The target is a dsDNA nuclease domain-containing protein from Micromonosporaceae.

Target sequence: MTDATKQEPTPSLGNLATIAKVTNDPTGLDTFARYVWQAKQVVRQWLTCLREQDGPAFAVCEQIEDLALVHSDKVRLIQLKTRDKGSWSVVAMCESGLDALVRSYVNARKAKCHELYSYELWLEGTTAPKADTASFVREPTTASNDVRARLVAHGLIRAWVDDFLQRLKDVS

Starting minibinder: MSKQQKRVLYLFKELFPVIEETYREDPENEDLREVYREFKKIVEDLKKTGDVEEANRRAKELFRRVSKKRREERQ

Structure prediction before any mutation:
């Protein structure tokens, strides 16, 4: 094993030119603006690494939506999600964001290292003014049976649902 | 100006307030001061010249240098 995981990966943001190229769709200014929002979140976290003594030691961004914040004793896996219009219902989160986090959780289980990870979903925009969504954002372990079934449909084994929800530390 | 050039300029102009705000919250932090000062120059030069490749090269080098310095400080 190399010491790459002990060294701060640089650049943590990824290549800024790559971000610009990813949105090279001639009709896609709104798509590019969404990538700009994600880049702002990544830069903000990188600046936190420079600032806080007890903050994450590394920020890793291999894909613009996938942010990993590496602490001394844990890794926070973060999905950065945008939405063209409308607010975020918990159903929308299940279709975009939570699916990727479920896959990350399942992979960590297969690798027998799930205890090192926590999961976060960071959303551009507002959450839906519905009781089930507000309850889920406040405390994901209050997820309804419908939400739990949707997570299982994404590959989460039913026996793991409570642990995944407990490790889902931030939905914002 | 090409579409890519416009997008890089827009990205840099949108990142600058994030850097500026963070620096102003902690102005005694030498690393934040360096990032703020250098990124400001990069944006100003990019506005004047339109040279997006140079701006990107300078930004990558800035981020790499500051990250390396921070890592060494935490050793």
């Amino acid at each position: 094993m190399t010491d790459a995981t002990k060294q701060e990966p640089t650049p943590s943001l990824g290549n800024l030119a790559t971000i610009a190229k990813v949105t090279n769709d001639p009709t896609g200014l709104d798509t590019f603006a969404r990538y700009v929002w994600q880049a702002k979140q990544v830069v903000r976290q990188w600046l936190t690494c420079l600032r806080e003594q007890d903050g994450p030691a590394f920020a890793v961004c291999e894909q613009i939506e996938d942010l990993a914040l590496v602490h001394s004793d844990k890794v926070r896996l973060i999905q950065l999600k945008t939405r063209d219009k409308g607010s975020w219902s918990v159903v929308a989160m299940c279709e975009s964001g939570l699916d990727a986090l479920v896959r990350s959780y399942v992979n960590a289980r297969k690798a027998k290292c799930h205890e090192l990870y926590s999961y976060e979903l960071w959303l551009e925009g507002t959450t839906a003014p519905k009781a089930d969504t507000a309850s889920f954002v406040r405390e994901p372990t209050t997820a309804s049976n419908d939400v739990r079934a949707r997570l299982v449909a994404h590959g989460l084994i039913r026996a793991w649902v409570d642990d995944f929800l407990q490790r889902l530390k931030d939905v914002s | 100006m090409s579409k890519q050039q416009k997008r890089v300029l827009y990205l840099f102009k949108e990142l600058f307030p994030v850097i500026e705000e963070t620096y102003r919250e902690d102005p005694e932090n030498e690393d934040l001061r360096e990032v703020y000062r250098e990124f400001k120059k990069i944006v100003e030069d990019l506005k004047k010249t339109g040279d997006v490749e140079e701006a990107n090269r300078r930004a990558k080098e800035l981020f790499r240098r500051v990250s390396k310095k921070r890592r060494e400080e935490r050793q």

All the structures and binding outcomes here come from computation, and none has been measured.

The first step changes Phe63 to Leu in the binder's third helix and is predicted to be neutral. Phe63 rests against the target's Leu13, Leu16 and Trp46. Leucine gives up Leu16 but keeps the other two and adds Pro11 and Ser12, suggesting that a smaller hydrophobic side chain can serve here. The starting design remains the template, the best design so far, on which each step builds.

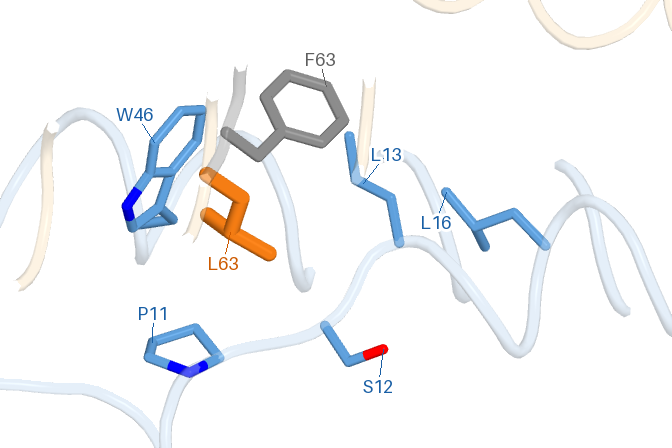
Phe63 to Leu near the target's Leu13, Leu16 and Trp46, with the old side chain gray, the new one orange and target residues blue. Each close-up shows one of several predicted models, with close polar atoms joined by dashes; the text follows the consensus of the predictions, so the two can differ.

Next come Ile19 to Gln, Leu32 to Trp and Arg74 to His, together predicted to be strongly deleterious. In the template, Leu32 meets the target's Leu47, Leu50 and Arg51, Ile19 grazes Val43 and Leu47, and Arg74 hydrogen-bonds to the backbone of Gln53 and Pro56. The variant cannot be placed reliably, so its contacts are unknown.

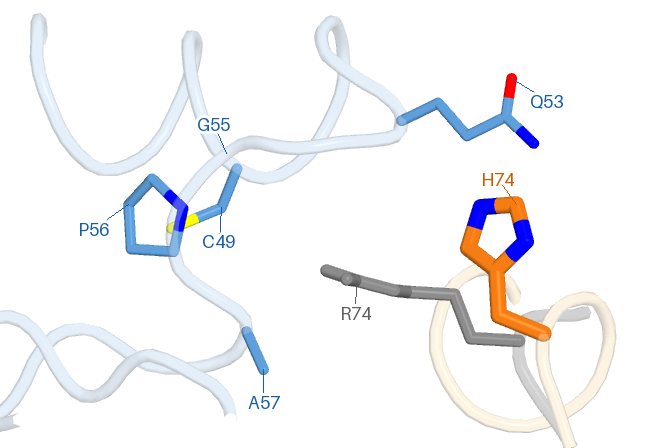
Arg74 to His, laid onto the template's pose, near the target's Gln53, Pro56 and Ala57.

Changing Arg71 to Leu, late in the third helix, is predicted to be beneficial. The arginine lay against the target's Glu8, whereas leucine settles against Phe58. Covering an aromatic ring with a hydrophobic side chain plausibly explains the gain, which comes even as binder Arg7 loses touch with the target's Thr23. This design becomes the template.

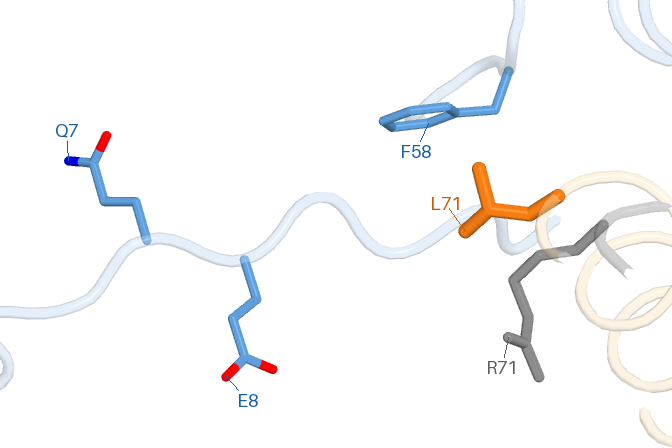
Arg71 to Leu with the target's Gln7, Glu8 and Phe58.

Gln4 to Trp, Ser67 to Ala and Arg70 to Ile are predicted to be highly deleterious as a set. Gln4 touches the target's Thr23, Ser67 hydrogen-bonds to Trp46, and Arg70 bonds to the backbone of Cys49. Neither alanine nor isoleucine has a side chain able to make such bonds, which may matter, but the model finds no dependable pose to check.

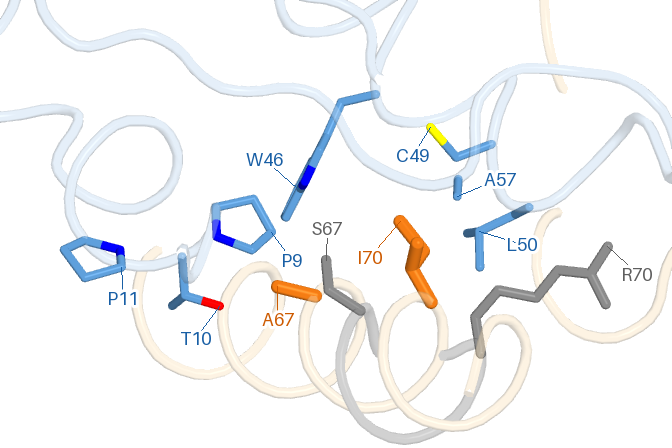
Arg70 to Ile and Ser67 to Ala near the target's Pro11, Trp46, Cys49 and Leu50.

In the first helix, Val18 to Glu is predicted to be neutral. Valine touches the target's Lys40 and Arg44, while glutamate leaves Lys40 and forms a salt bridge with Arg44. The charge pairing may just offset the lost contact and the cost of pulling water off the charges. The template keeps valine.

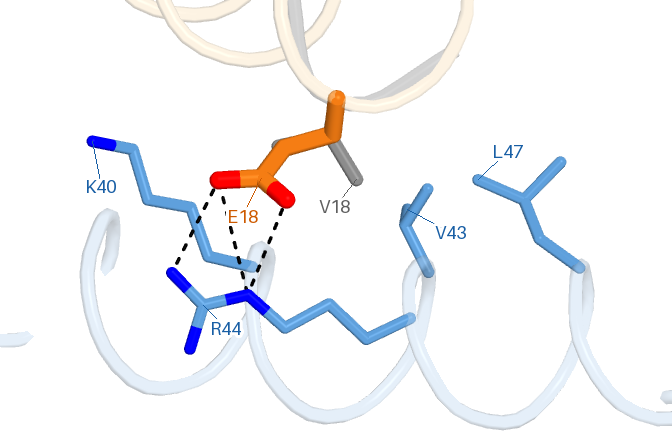
Val18 to Glu beside the target's Lys40 and Arg44.

A large deleterious effect is predicted for Leu15 to Tyr. This first-helix leucine nestles among the target's Leu16, Ala39, Lys40 and Val43. Tyrosine retains all but Leu16, and the binder shifts position, as though the site has too little room for the ring and its hydroxyl.

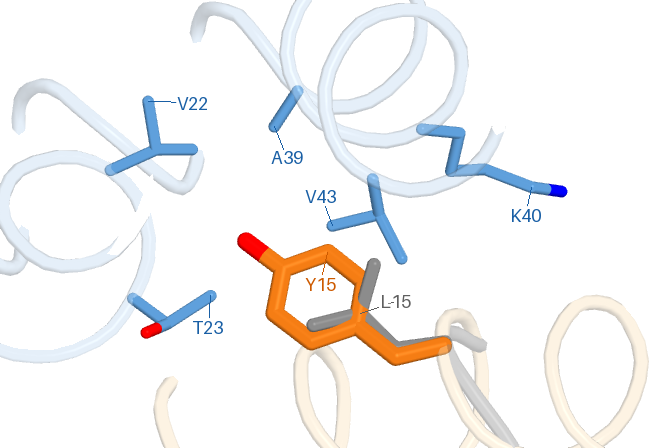
Leu15 to Tyr near the target's Ala39, Lys40 and Val43, with the old binder laid onto the new pose.

Arg7 to Met, near the start of that helix, is predicted to be deleterious. Arginine lies against the target's Phe32 and hydrogen-bonds to the backbone of Val22. Methionine keeps Phe32 and touches Thr23, but the bond is gone, so the polar tip seems to matter.

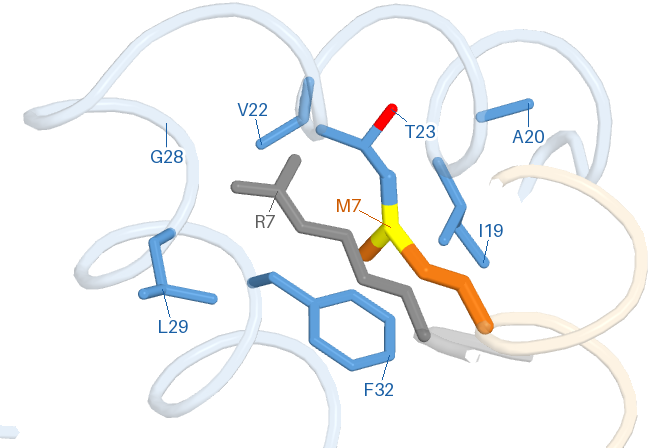
Arg7 to Met with the target's Val22, Thr23 and Phe32.

For Arg7 to Trp, Leu15 to Ile and Thr22 to Ile together, the prediction is strongly deleterious. Trp7 stays on the target's Phe32 without the backbone bond, Ile15 loses Lys40, and Ile22 trades Arg51 for Arg44. Binder Glu21 gains a salt bridge with the target's Arg44, apparently too little to compensate. No single substitution can be blamed.

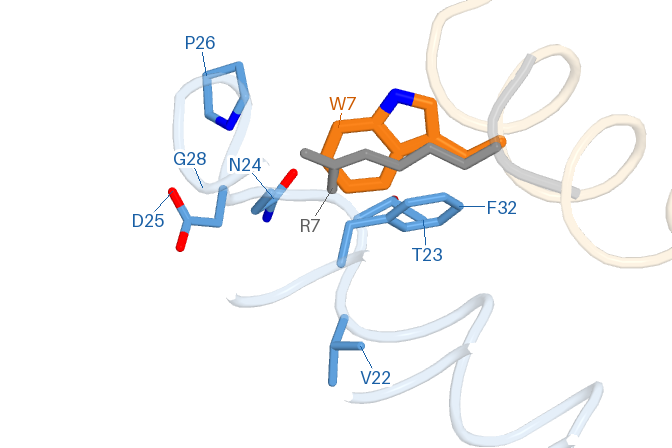
Arg7 to Trp near the target's Val22, Thr23 and Phe32.

The combination of Tyr10 to Trp, Asn29 to Ile and Lys60 to Ser is predicted to be neutral. Trp10 keeps the target's Phe32 and exchanges Val36 for Leu29 and Ala33. In the loop after the first helix, Ile29 gives up a hydrogen bond to the target's Leu50 backbone and leans on Arg51, which also gains a salt bridge from binder Asp26. Ser60 only brushes the target. Gains and losses may cancel, and the template stands.

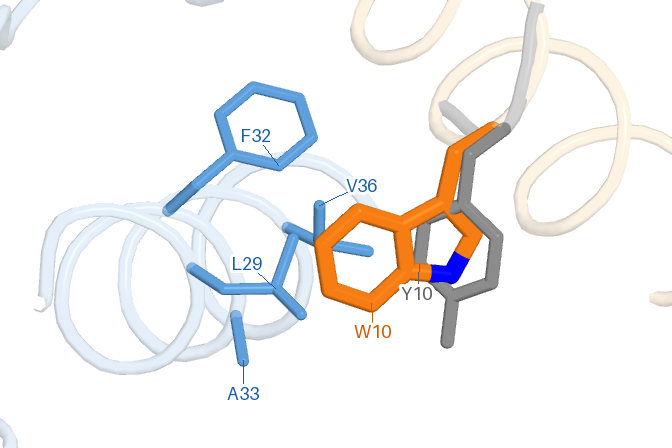
Tyr10 to Trp among the target's Leu29, Phe32, Ala33 and Val36.

Shortening Val35 to Ala in the second helix is predicted to be deleterious. Valine reaches the target's Trp46, but alanine makes no lasting contact. The binder shifts, and its Val66 also leaves Trp46, suggesting that the tryptophan needs hydrophobic cover.

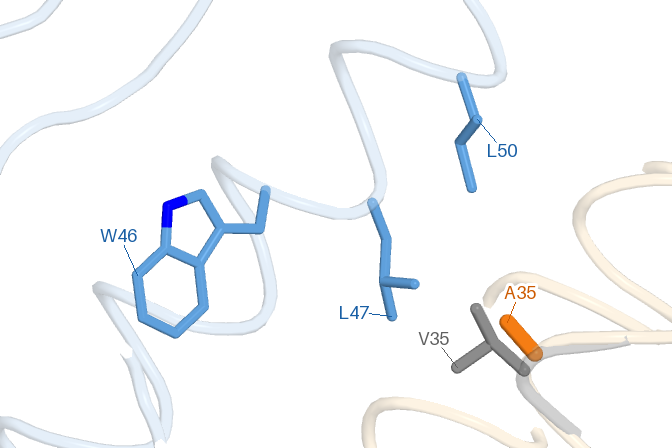
Val35 to Ala near the target's Trp46, Leu47 and Leu50.

Arg7 to Gln, Glu14 to Arg and Val66 to Ala are jointly predicted to be very deleterious. Gln7 loses steady contact with the target, and Arg14 replaces a salt bridge to the target's Lys40 with a nearby like charge. Ala66 no longer reaches the target's Trp46, and binder Val35 and Ser67 lose their links to it too. Any of these could contribute.

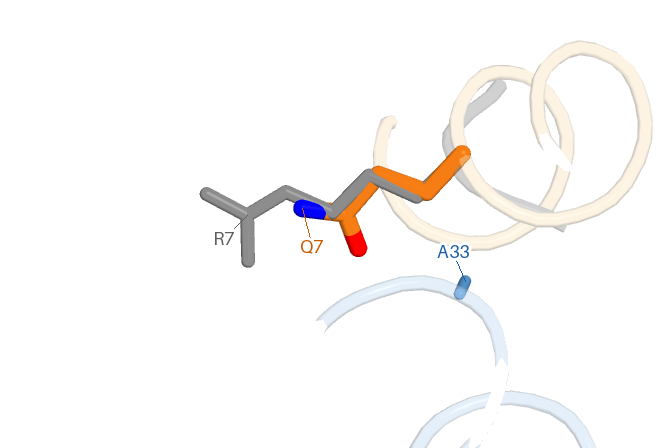
Arg7 to Gln with the target's Ala33, the old binder laid onto the new pose.

On its own, Glu14 to Trp is predicted to be deleterious. Tryptophan touches the target's Val36 and Lys40, as glutamate does, but cannot form the salt bridge, and binder Tyr10 slips off Val36. Charge appears more useful here than bulk.

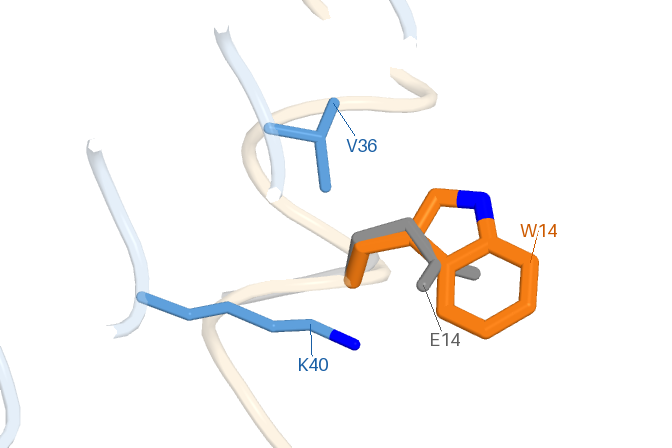
Glu14 to Trp beside the target's Val36 and Lys40.

With Arg7 to Tyr, Tyr10 to Phe and Arg70 to Ile, the predicted effect is sharply deleterious. Both arginines bond to the target's backbone in the template, at Val22 and Cys49, and Tyr10 covers Phe32 and Val36. Removing both arginines may be costly, though the variant's placement is too uncertain to tell.

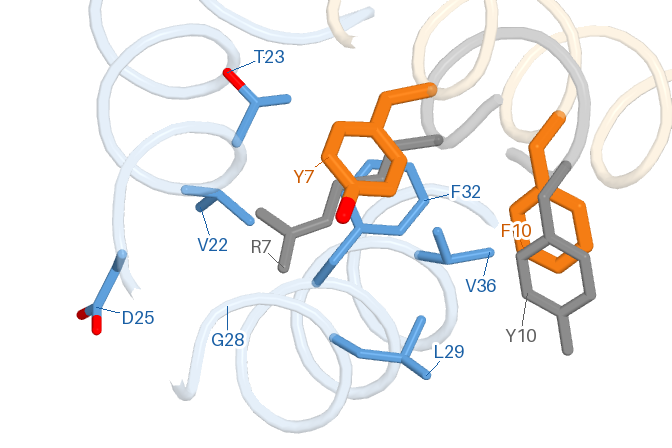
Arg7 to Tyr and Tyr10 to Phe near the target's Val22, Phe32 and Val36.

Glu14 to Leu, Thr22 to Pro and Phe63 to Trp together are predicted to be severely deleterious. Leu14 forfeits the salt bridge to the target's Lys40, Pro22 loses Arg51, and Trp63 swaps Leu16 for Pro11. Proline may also strain the first helix, since it lacks the backbone hydrogen that helical bonding uses.

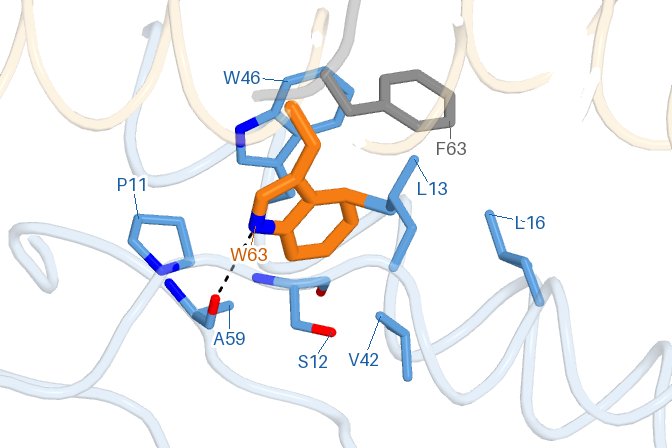
Phe63 to Trp among the target's Pro11, Leu13, Leu16 and Trp46.

At the tip of the first helix, Gln4 to Tyr is predicted to be neutral. The side chain moves from the target's Thr23 to Ala20, apparently an even exchange at the rim of the interface. The template is unchanged.

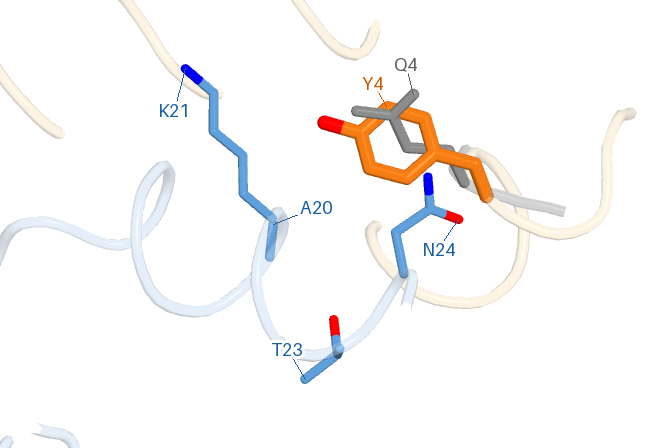
Gln4 to Tyr near the target's Ala20 and Thr23.

Val18 to Glu returns alongside Asp31 to Phe and Leu62 to Val, and the set is predicted to be beneficial. Glu18 again pairs with the target's Arg44. In the second helix, Phe31 replaces a charge against the target's Leu50 with a better-matched hydrophobic ring, while Val62 in the third lightly touches Trp46. Binder Phe12 and Ile19 gain contacts with the target's Leu16 and Leu47. Glu18 alone was neutral, so the gain probably involves the other substitutions, whose roles cannot be separated. All three enter the template.

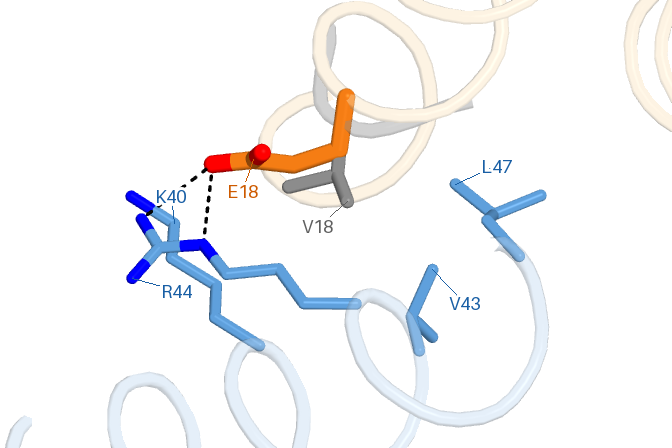
Val18 to Glu with the target's Lys40, Val43, Arg44 and Leu47.

Ala59 to Arg, in the third helix, is predicted to be deleterious. Alanine sits just within reach of the target's Leu13 and Leu16. Arginine finds no stable partner, and binder Asn56 loses its hydrogen bond to the target's Ala17 backbone. A long, charged side chain probably fits poorly beside these leucines, and alanine stays.

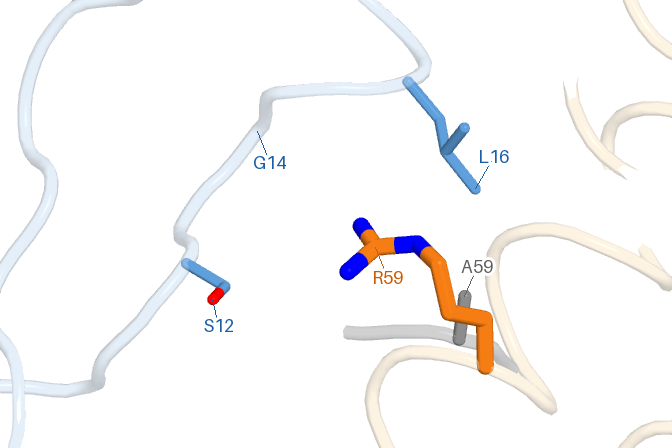
Ala59 to Arg near the target's Ser12, Gly14 and Leu16.

The best design overall carries Val18 to Glu, Asp31 to Phe, Leu62 to Val and Arg71 to Leu. It is predicted to be a large improvement on the start, with a confidently modelled interface.

Final sequence: MSKQQKRVLYLFKELFPEIEETYREDPENEFLREVYREFKKIVEDLKKTGDVEEANRRAKEVFRRVSKKRLEERQ

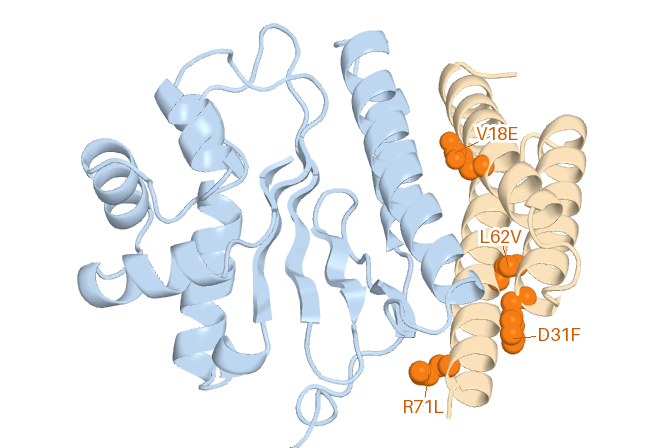
The final complex, with the target pale blue, the binder pale orange and side chains that differ from the start as orange spheres.

Against this target, the predictions favor hydrophobic side chains of the right size: leucine at binder position 15 against the target's Ala39 and Val43, Val35 and Phe63 around Trp46, and Leu71 on Phe58. Position 63 also accepts leucine, and the best design covers the target's Leu50 with Phe31, Leu32 and Val66.

Around these, the predictions favor Arg7 for its bond to the target's backbone and Glu14 opposite Lys40. Binder Glu18 and Glu25 pair with the target's Arg44 and Arg51, though Glu18 shows no benefit alone. Binder Ser67, Arg70 and Arg74 supply further hydrogen bonds and seem worth keeping, but were only changed in combinations. The predictions argue against tyrosine at 15, alanine at 35, arginine at 59, and trading the polar groups at 7 and 14 for hydrophobic bulk.